A minibinder against a Streptomyces oxidoreductase

The binder covered a surface formed by arginine- and leucine-bearing helices, a short loop and a stretch near the C-terminus of the target, a partial Streptomyces oxidoreductase sequence that may represent one domain.

Target sequence: MTAGSSGRAPVRMGVLGCADIARRRMLPAFAASPHTELRALASRDAARARGTARLFGCRPVHGYRALLERADVDAVYVPLPAALHATWVEAALRAGKHVLAEKPLTTSTRHTARLFRLARQRGLALVENVMFVHHPQHAVVQKLVAEGRIGELRSLRAEFTIPRRPDHDIRHQAGLDGGALWDTGVYPVRAALHLLGPQLEAVGTVLTHDPALGVDTHGAALLRTPSGVTAHLSFGLDHGYRSVYELCGSAGRITVDRAFTPAADHPPLVRIETGTERTDLRLDPYDQVAGSVSAFAAAVAAGGAPSRPSLLQAGLLAALRAAAAPPPPRAPRTPAHPPSPLGRSRP

Starting binder, 92 residues: MRKLSREEIFKIFERFAREHLGKIKNSYELVKEVAKFLKENIEMSPKALEKFYDLKNELLEEVEEGEYQYMTLEDFLDFLFDEFADVFEEYQ

Computed backbone of the complex, before any changes:
Amino acid sequence: MTAGSSGRAPVRMGVLGCADIARRRMLPAFAASPHTELRALASRDAARARGTARLFGCRPVHGYRALLERADVDAVYVPLPAALHATWVEAALRAGKHVLAEKPLTTSTRHTARLFRLARQRGLALVENVMFVHHPQHAVVQKLVAEGRIGELRSLRAEFTIPRRPDHDIRHQAGLDGGALWDTGVYPVRAALHLLGPQLEAVGTVLTHDPALGVDTHGAALLRTPSGVTAHLSFGLDHGYRSVYELCGSAGRITVDRAFTPAADHPPLVRIETGTERTDLRLDPYDQVAGSVSAFAAAVAAGGAPSRPSLLQAGLLAALRAAAAPPPPRAPRTPAHPPSPLGRSRP
Amino acid sequence: MRKLSREEIFKIFERFAREHLGKIKNSYELVKEVAKFLKENIEMSPKALEKFYDLKNELLEEVEEGEYQYMTLEDFLDFLFDEFADVFEEYQ
């Protein structure tokens, strides 16, 4: 009998790329988890593969396809730029590998839907790495709202912003599907889905573009539930750091700071304000990076993971981006945007 | 029976879009009408037919659960093309 009678052998992880988040956060977490082990790490640059693999004591691999062909890898972590996810996540699934992919999974709702269907058809786990959903503080908030602690829910305000990155950062590259909406907007959008439910109307979006970079650097969005609860979202790549949401109800409000990217040793604070009273609920620290690794290993053992939150997120992000599109130029007699999806490209 | 290429299947979907898409009101109806059109226009082997109906039924359940609620009908039609074409390529 193995340790933990309900447990399984560690998931043998391969890594497709040497991104900064991989080196700083995820690789250490895979190495430390009893549920995973690092087996191999791939790069398109053989020297980078060797250097990074040496740091973590795993097999270096030159090229992503070579890693996907390995029989000693059960699952892969994909920290590539979003533009590359559809190709390499599909290749991994077709090679029989479970996949943990960085957010956003893709920037195309169609591609995201196909990837999840492919994973389900093959009995494989596909998980988008939106780590904050694993943090217990959000379940505490959901319970407080459900119990009526702030009366009837009226609004959500959610904000995720980060300081400006160097100009060459992948977040600034349109060709890699950069931009604030995809990179930072995913967090407030997922919070709205997670806290308010799946029925969200995109009422309005503003995106501000940097012409030199060719991507949006910040924006805001307004969403609404069928019952009239509003969500006020803001996000950006050139701001003071913010990671916060606030739920306002008829009888009070709940605020969570450090909502999306808290450090593992950060003690959470759920602040409740009703009338003139303030109650601060202090929770135990939680390592959500380790939590995401454990959740992925559990999904691997189950042969699947729920796709709906990620699919709704992808669709809602696309709808918000479409709502921000500038008006067409002074029109010819036909629309500036062809109406048929099948008329856009032909095989 | 002759196996259609992916390009030939794509042209069937183009004709569907021209003739029917403007009358379709929601994703559930789109799955049903696409499936009807494909059955009428593509001869299927017994295996392909089995997988075709499996896919149709799975898609209808997923639509009812709201999985595709944010997709435009145009994007959803592109998605249906890819899914059905894969069935015909693999099982026909």

All structures and outcomes described here came from computation and remain predictions, untested by experiment. Each mutant was made from, and compared with, the best design so far, called the incumbent.

Phe10Arg, in the binder's first helix, raised predicted affinity. Arginine lay against target Leu342 as phenylalanine had, so that contact alone did not explain the gain. Elsewhere, binder Glu14 reached target Leu342, the backbone of binder Glu74 hydrogen-bonded to target Arg344, and binder Asp75 paired with target Arg346. These additions may have outweighed a lost hydrogen bond from binder Tyr70 to target Pro198. The mutant became the incumbent.

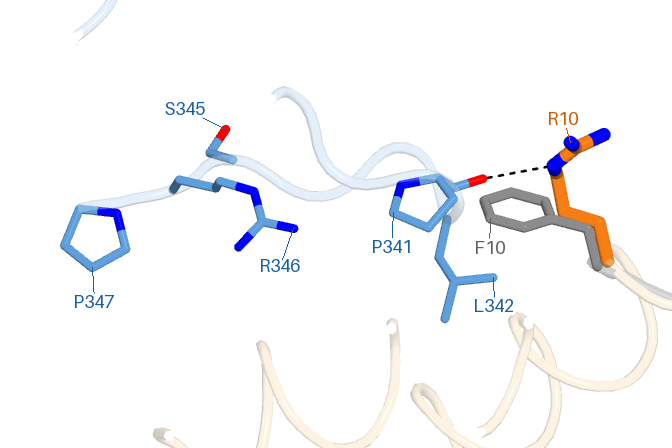
Phe10Arg, with the old side chain in gray, the new one in orange, and target residues including Leu342 and Arg346 in blue. Only one of the repeated predictions is pictured each time, with dashes for its possible hydrogen bonds; the discussion ignores those that don't recur across predictions.

Leu59His/Tyr70Glu was predicted to bind far worse. In the incumbent, Leu59 of helix 3 rested on target Arg117, while Tyr70, in the following loop, hydrogen-bonded to the backbone of target Leu200 and lay against Leu200, Gly315 and Leu316. The mutant could not be placed reliably. A carboxylate probably suited that largely nonpolar site poorly, although neither substitution was tested alone.

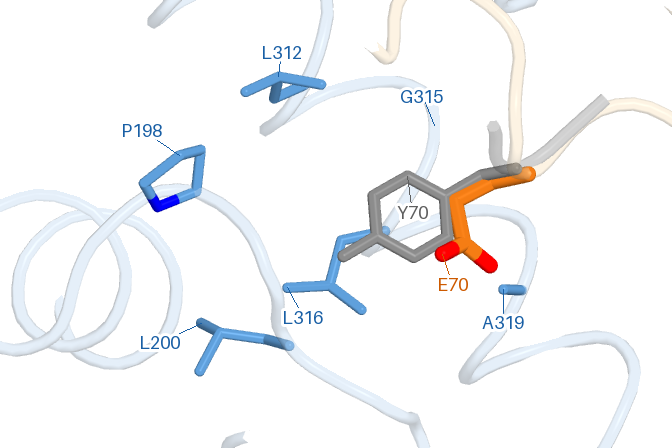
Tyr70Glu overlaid on the incumbent's pose, near target Pro198, Leu200, Gly315 and Leu316.

With Glu62Ile/Glu83Asp, predicted affinity fell sharply. Glu62 in helix 3 had formed salt bridges with target Arg117 and Arg120, which isoleucine only grazed. In helix 4, Asp83 kept the bridges to target Arg114 and Arg117 but lost glutamate's packing against Arg117. The missing charge, the shorter reach or both may have been responsible.

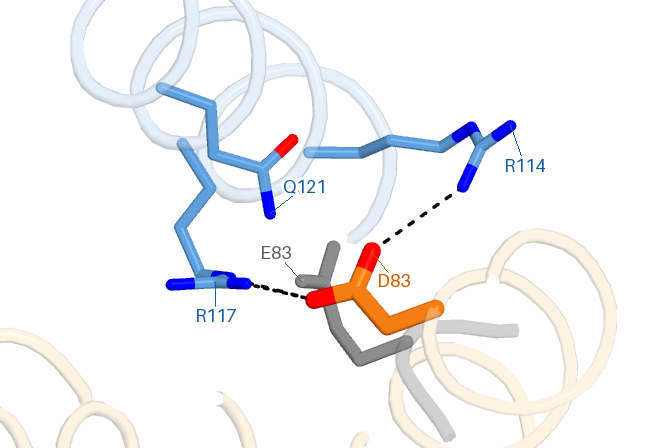
Glu83Asp beside target Arg114, Arg117 and Gln121.

Leu77Tyr/Glu83Pro, both in helix 4, was expected to be a much weaker binder. Leu77 had touched target Leu342, and Glu83 had bridged target Arg114 and Arg117; the mutant had no dependable binding geometry. Proline removed a charge and probably disturbed the helix, while the larger tyrosine may have added crowding.

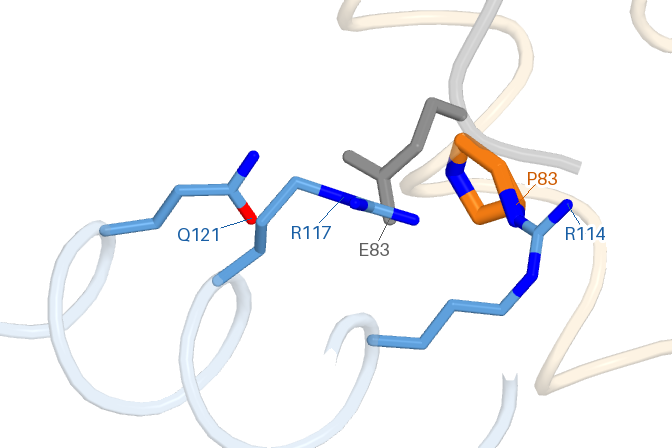
Glu83Pro with target Arg114, Arg117 and Gln121.

The predicted effect of Arg10Trp/Tyr70Val was negative. Tryptophan lay against target Arg344 and Arg346 instead of Leu342. Valine lost tyrosine's hydrogen bond to target Leu200 and contacted target Thr109, Leu311 and Leu312. The binder shifted, gaining a salt bridge from its Glu67 to target Arg120 but bringing its Asp86 near the like-charged target Glu90. Tyrosine's length and hydroxyl may have helped hold the earlier position.

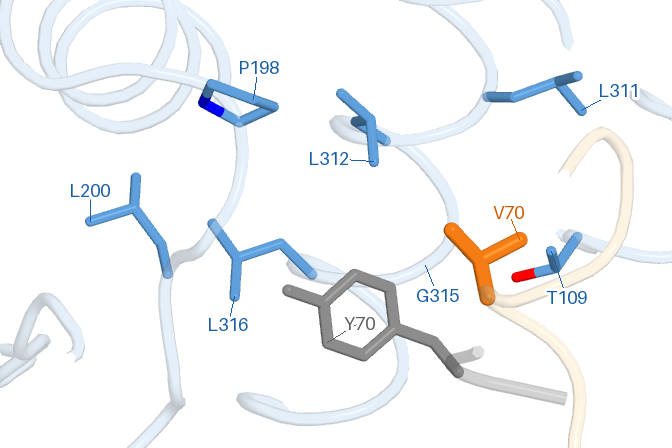
Tyr70Val among target Thr109, Leu200, Leu311, Leu312 and Leu316.

Glu58Lys/Asp82Leu lowered predicted affinity greatly. Glu58 in helix 3 had paired with target Arg117, which lysine scarcely touched. Leu82 in helix 4 retained the backbone hydrogen bond and packing with target Arg114 but gave up aspartate's salt bridge to target Arg110. Removing acids opposite these arginines was the likely cost.

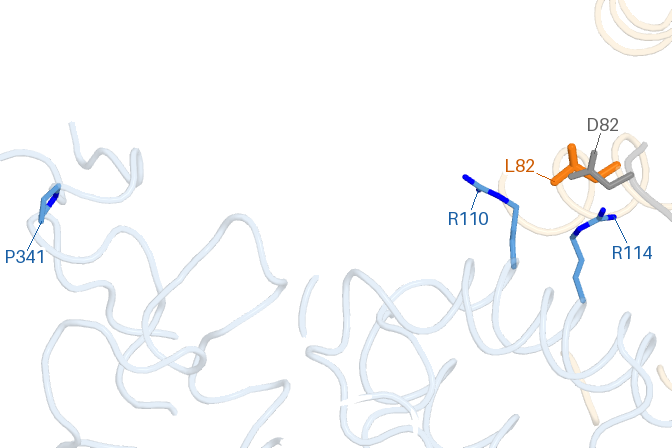
Asp82Leu near target Arg110, Arg114 and Pro341.

For Met71Gln/Asp75Glu, the predicted effect was strongly negative. Loop residue Met71 had rested on target Thr109, and Asp75 in helix 4 had paired with target Arg346. No trustworthy complex emerged, so it remained unclear whether the more polar glutamine or the longer acid mattered more.

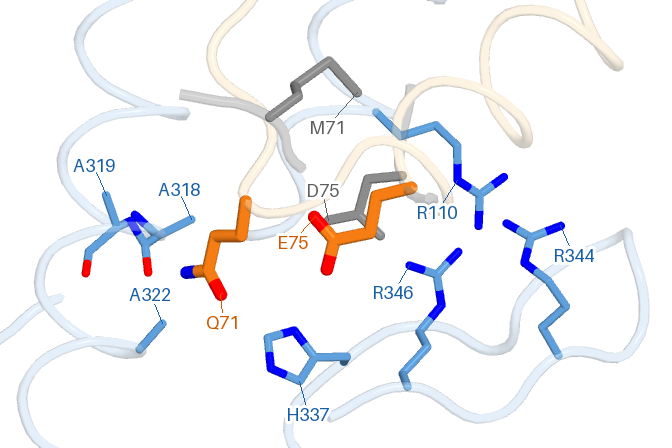
Met71Gln/Asp75Glu superimposed on the incumbent's pose, with target residues including Arg110, Arg344 and Arg346.

Gln69Ala/Asp82Trp was predicted to bind much worse. In the binder's loop, Gln69 had hydrogen-bonded to the backbone of target Pro198 and leaned on target Leu312; alanine lost the bond and most of that contact. Trp82, like leucine before it, kept contact with target Arg114 but lost the bridge to Arg110. New salt bridges from binder Glu67 and Asp78, to target Arg120 and Arg110 respectively, apparently did not compensate.

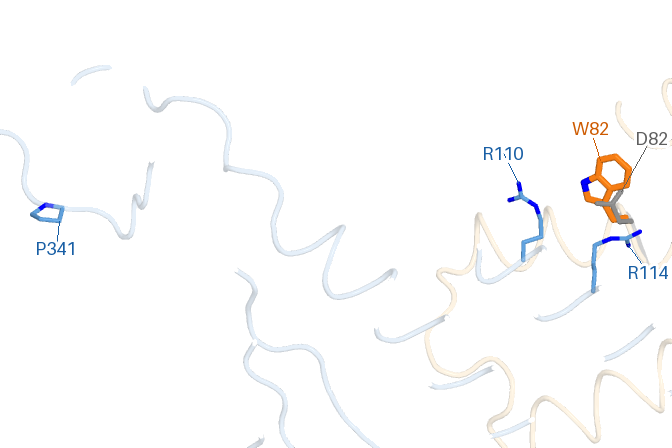
Asp82Trp alongside target Arg110, Arg114 and Pro341.

Glu65Asn/Met71Phe was expected to be a stronger binder. Position 65 in helix 3 hydrogen-bonded through its backbone to target Arg308 both before and after. Where methionine had touched only target Thr109, phenylalanine also reached Arg110 and Ala113. The ring's broader coverage of that helix was a plausible explanation, though it was not tested separately. Both substitutions were carried forward.

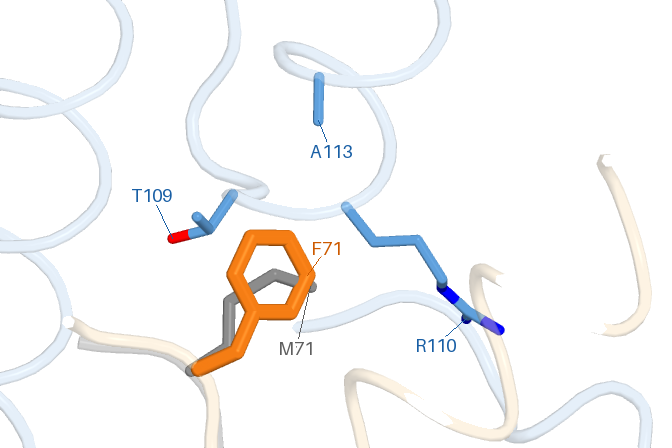
Met71Phe with target Thr109, Arg110 and Ala113.

Glu62Arg/Asp82Glu brought a steep fall in predicted affinity. Binder Glu62 had bridged target Arg117 and Arg120, and binder Asp82 had sat against target Arg114. The mutant's placement was too uncertain to read contacts from. Repulsion between arginines seemed likely, but the longer acid at position 82 could also have contributed.

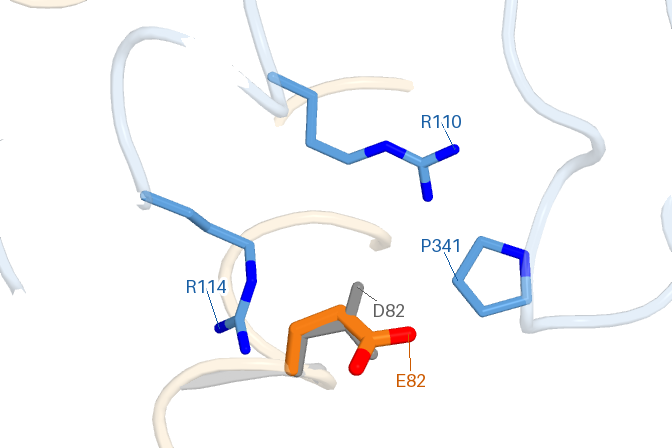
Asp82Glu overlaid on the incumbent's pose, beside target Arg110, Arg114 and Pro341.

Asp75His/Glu83Gln was expected to be a far weaker binder. In this incumbent Asp75 only brushed target Arg110, whereas Glu83 still paired with target Arg114 and Arg117. No reliable arrangement was found for the mutant. Glutamine has glutamate's size without its charge, which suggested a need for the acid at position 83, without ruling out an effect of the histidine.

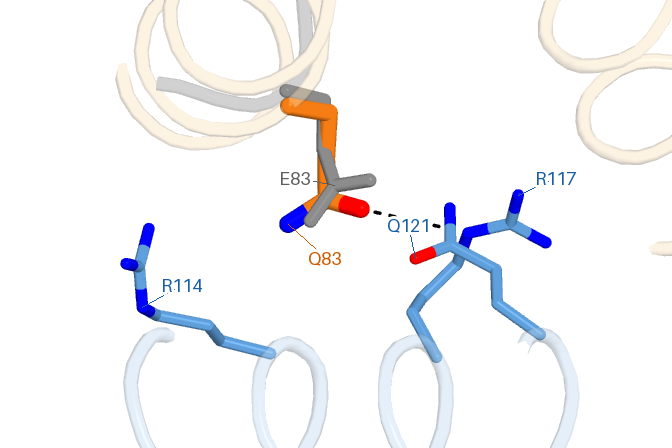
Glu83Gln near target Arg114, Arg117 and Gln121.

Asn65Asp left predicted affinity essentially unchanged. The hydrogen bond to target Arg308 persisted, and because it came from the binder's backbone, the choice between amide and acid probably mattered little. The incumbent kept Asn65.

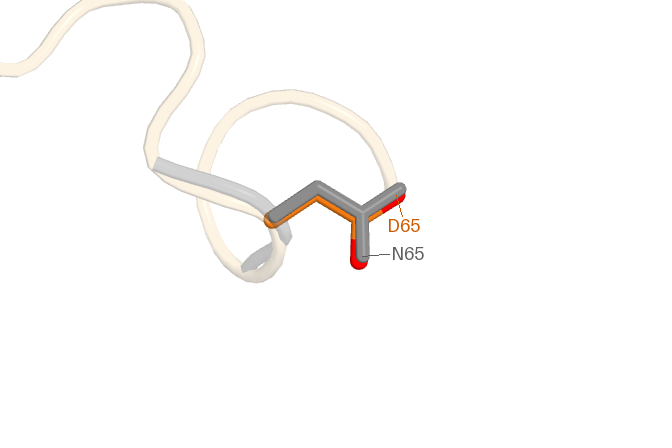
Asn65Asp, with no target residue near enough to be drawn.

Glu67Leu/Gln69Arg, both in the binder's loop, was predicted to bind better. Glutamate had only skimmed target Leu311 and Leu312, whereas leucine settled against Arg308 and Leu311. Arg69 lay along target Gln199, giving up glutamine's hydrogen bond to target Pro198 and its contact with Leu312, while binder Tyr70 regained its own bond to Pro198. Better nonpolar packing and that restored bond may together have explained the gain. The pair was kept.

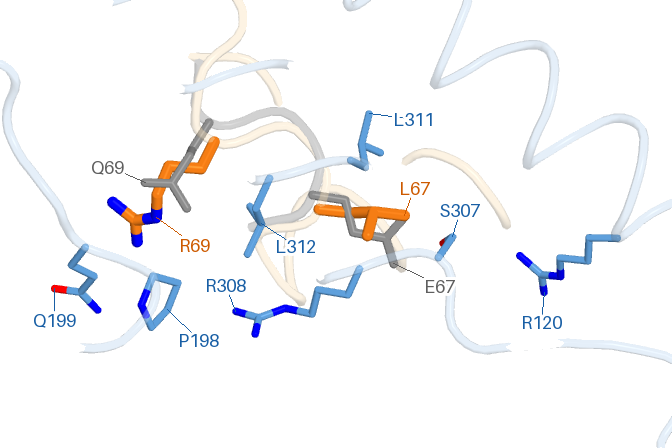
Glu67Leu/Gln69Arg among target Pro198, Gln199, Arg308, Leu311 and Leu312.

Glu74Ile, in helix 4, had a negative predicted effect. Glutamate had lain against target Arg344 and hydrogen-bonded to it through the backbone, but isoleucine made no lasting contact. Binder Asp75, Leu77 and Asp78 also lost interactions with target Arg346, Leu342 and Ser340 respectively, suggesting that one substitution had loosened the hold on much of the C-terminal stretch.

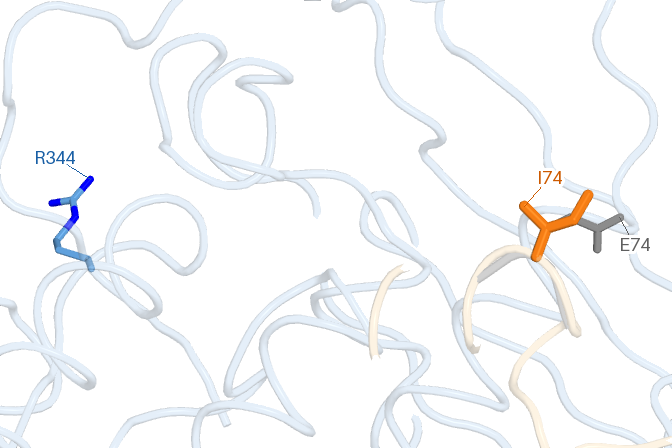
Glu74Ile beside target Arg344.

The best design overall carried Phe10Arg/Glu65Asn/Glu67Leu/Gln69Arg/Met71Phe. It was predicted to bind far better than the starting binder, and its interface was modelled with confidence.

Final sequence: MRKLSREEIRKIFERFAREHLGKIKNSYELVKEVAKFLKENIEMSPKALEKFYDLKNELLEEVENGLYRYFTLEDFLDFLFDEFADVFEEYQ

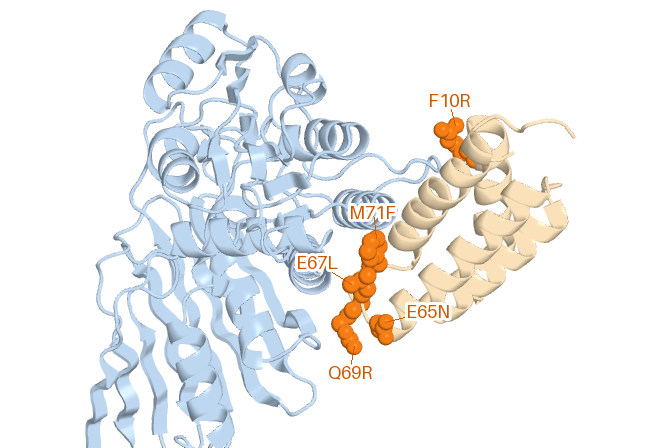
The final complex, with the target in pale blue, the binder in pale orange and the side chains that differ from the start as orange spheres.

The predictions favored a binder that met the target's Arg110, Arg114, Arg117 and Arg120 with acids. Binder Glu58, Glu62, Asp82, Glu83 and Asp86 supplied the salt bridges, with Leu59 and Phe79 packed alongside, although Phe79 and Asp86 were never varied. In the binder's loop, the favored side chains were large and mostly nonpolar: leucine at 67, phenylalanine at 71 and tyrosine at 70, which combined packing with hydrogen bonds to the target's backbone. Arginine at 69 accompanied them, and position 65 accepted asparagine or aspartate. Against the target's C-terminal stretch, single substitutions favored arginine over phenylalanine at binder position 10 and glutamate over isoleucine at 74.

The predictions argued against neutralizing or reversing the arginine-facing acids, putting proline in helix 4, and replacing binder Tyr70 with a small or acidic residue. Even exchanges between aspartate and glutamate at 75, 82 and 83 appeared only in mutants expected to bind much worse. All of these warnings came from paired substitutions, so each was firmer for the pair than for either position alone.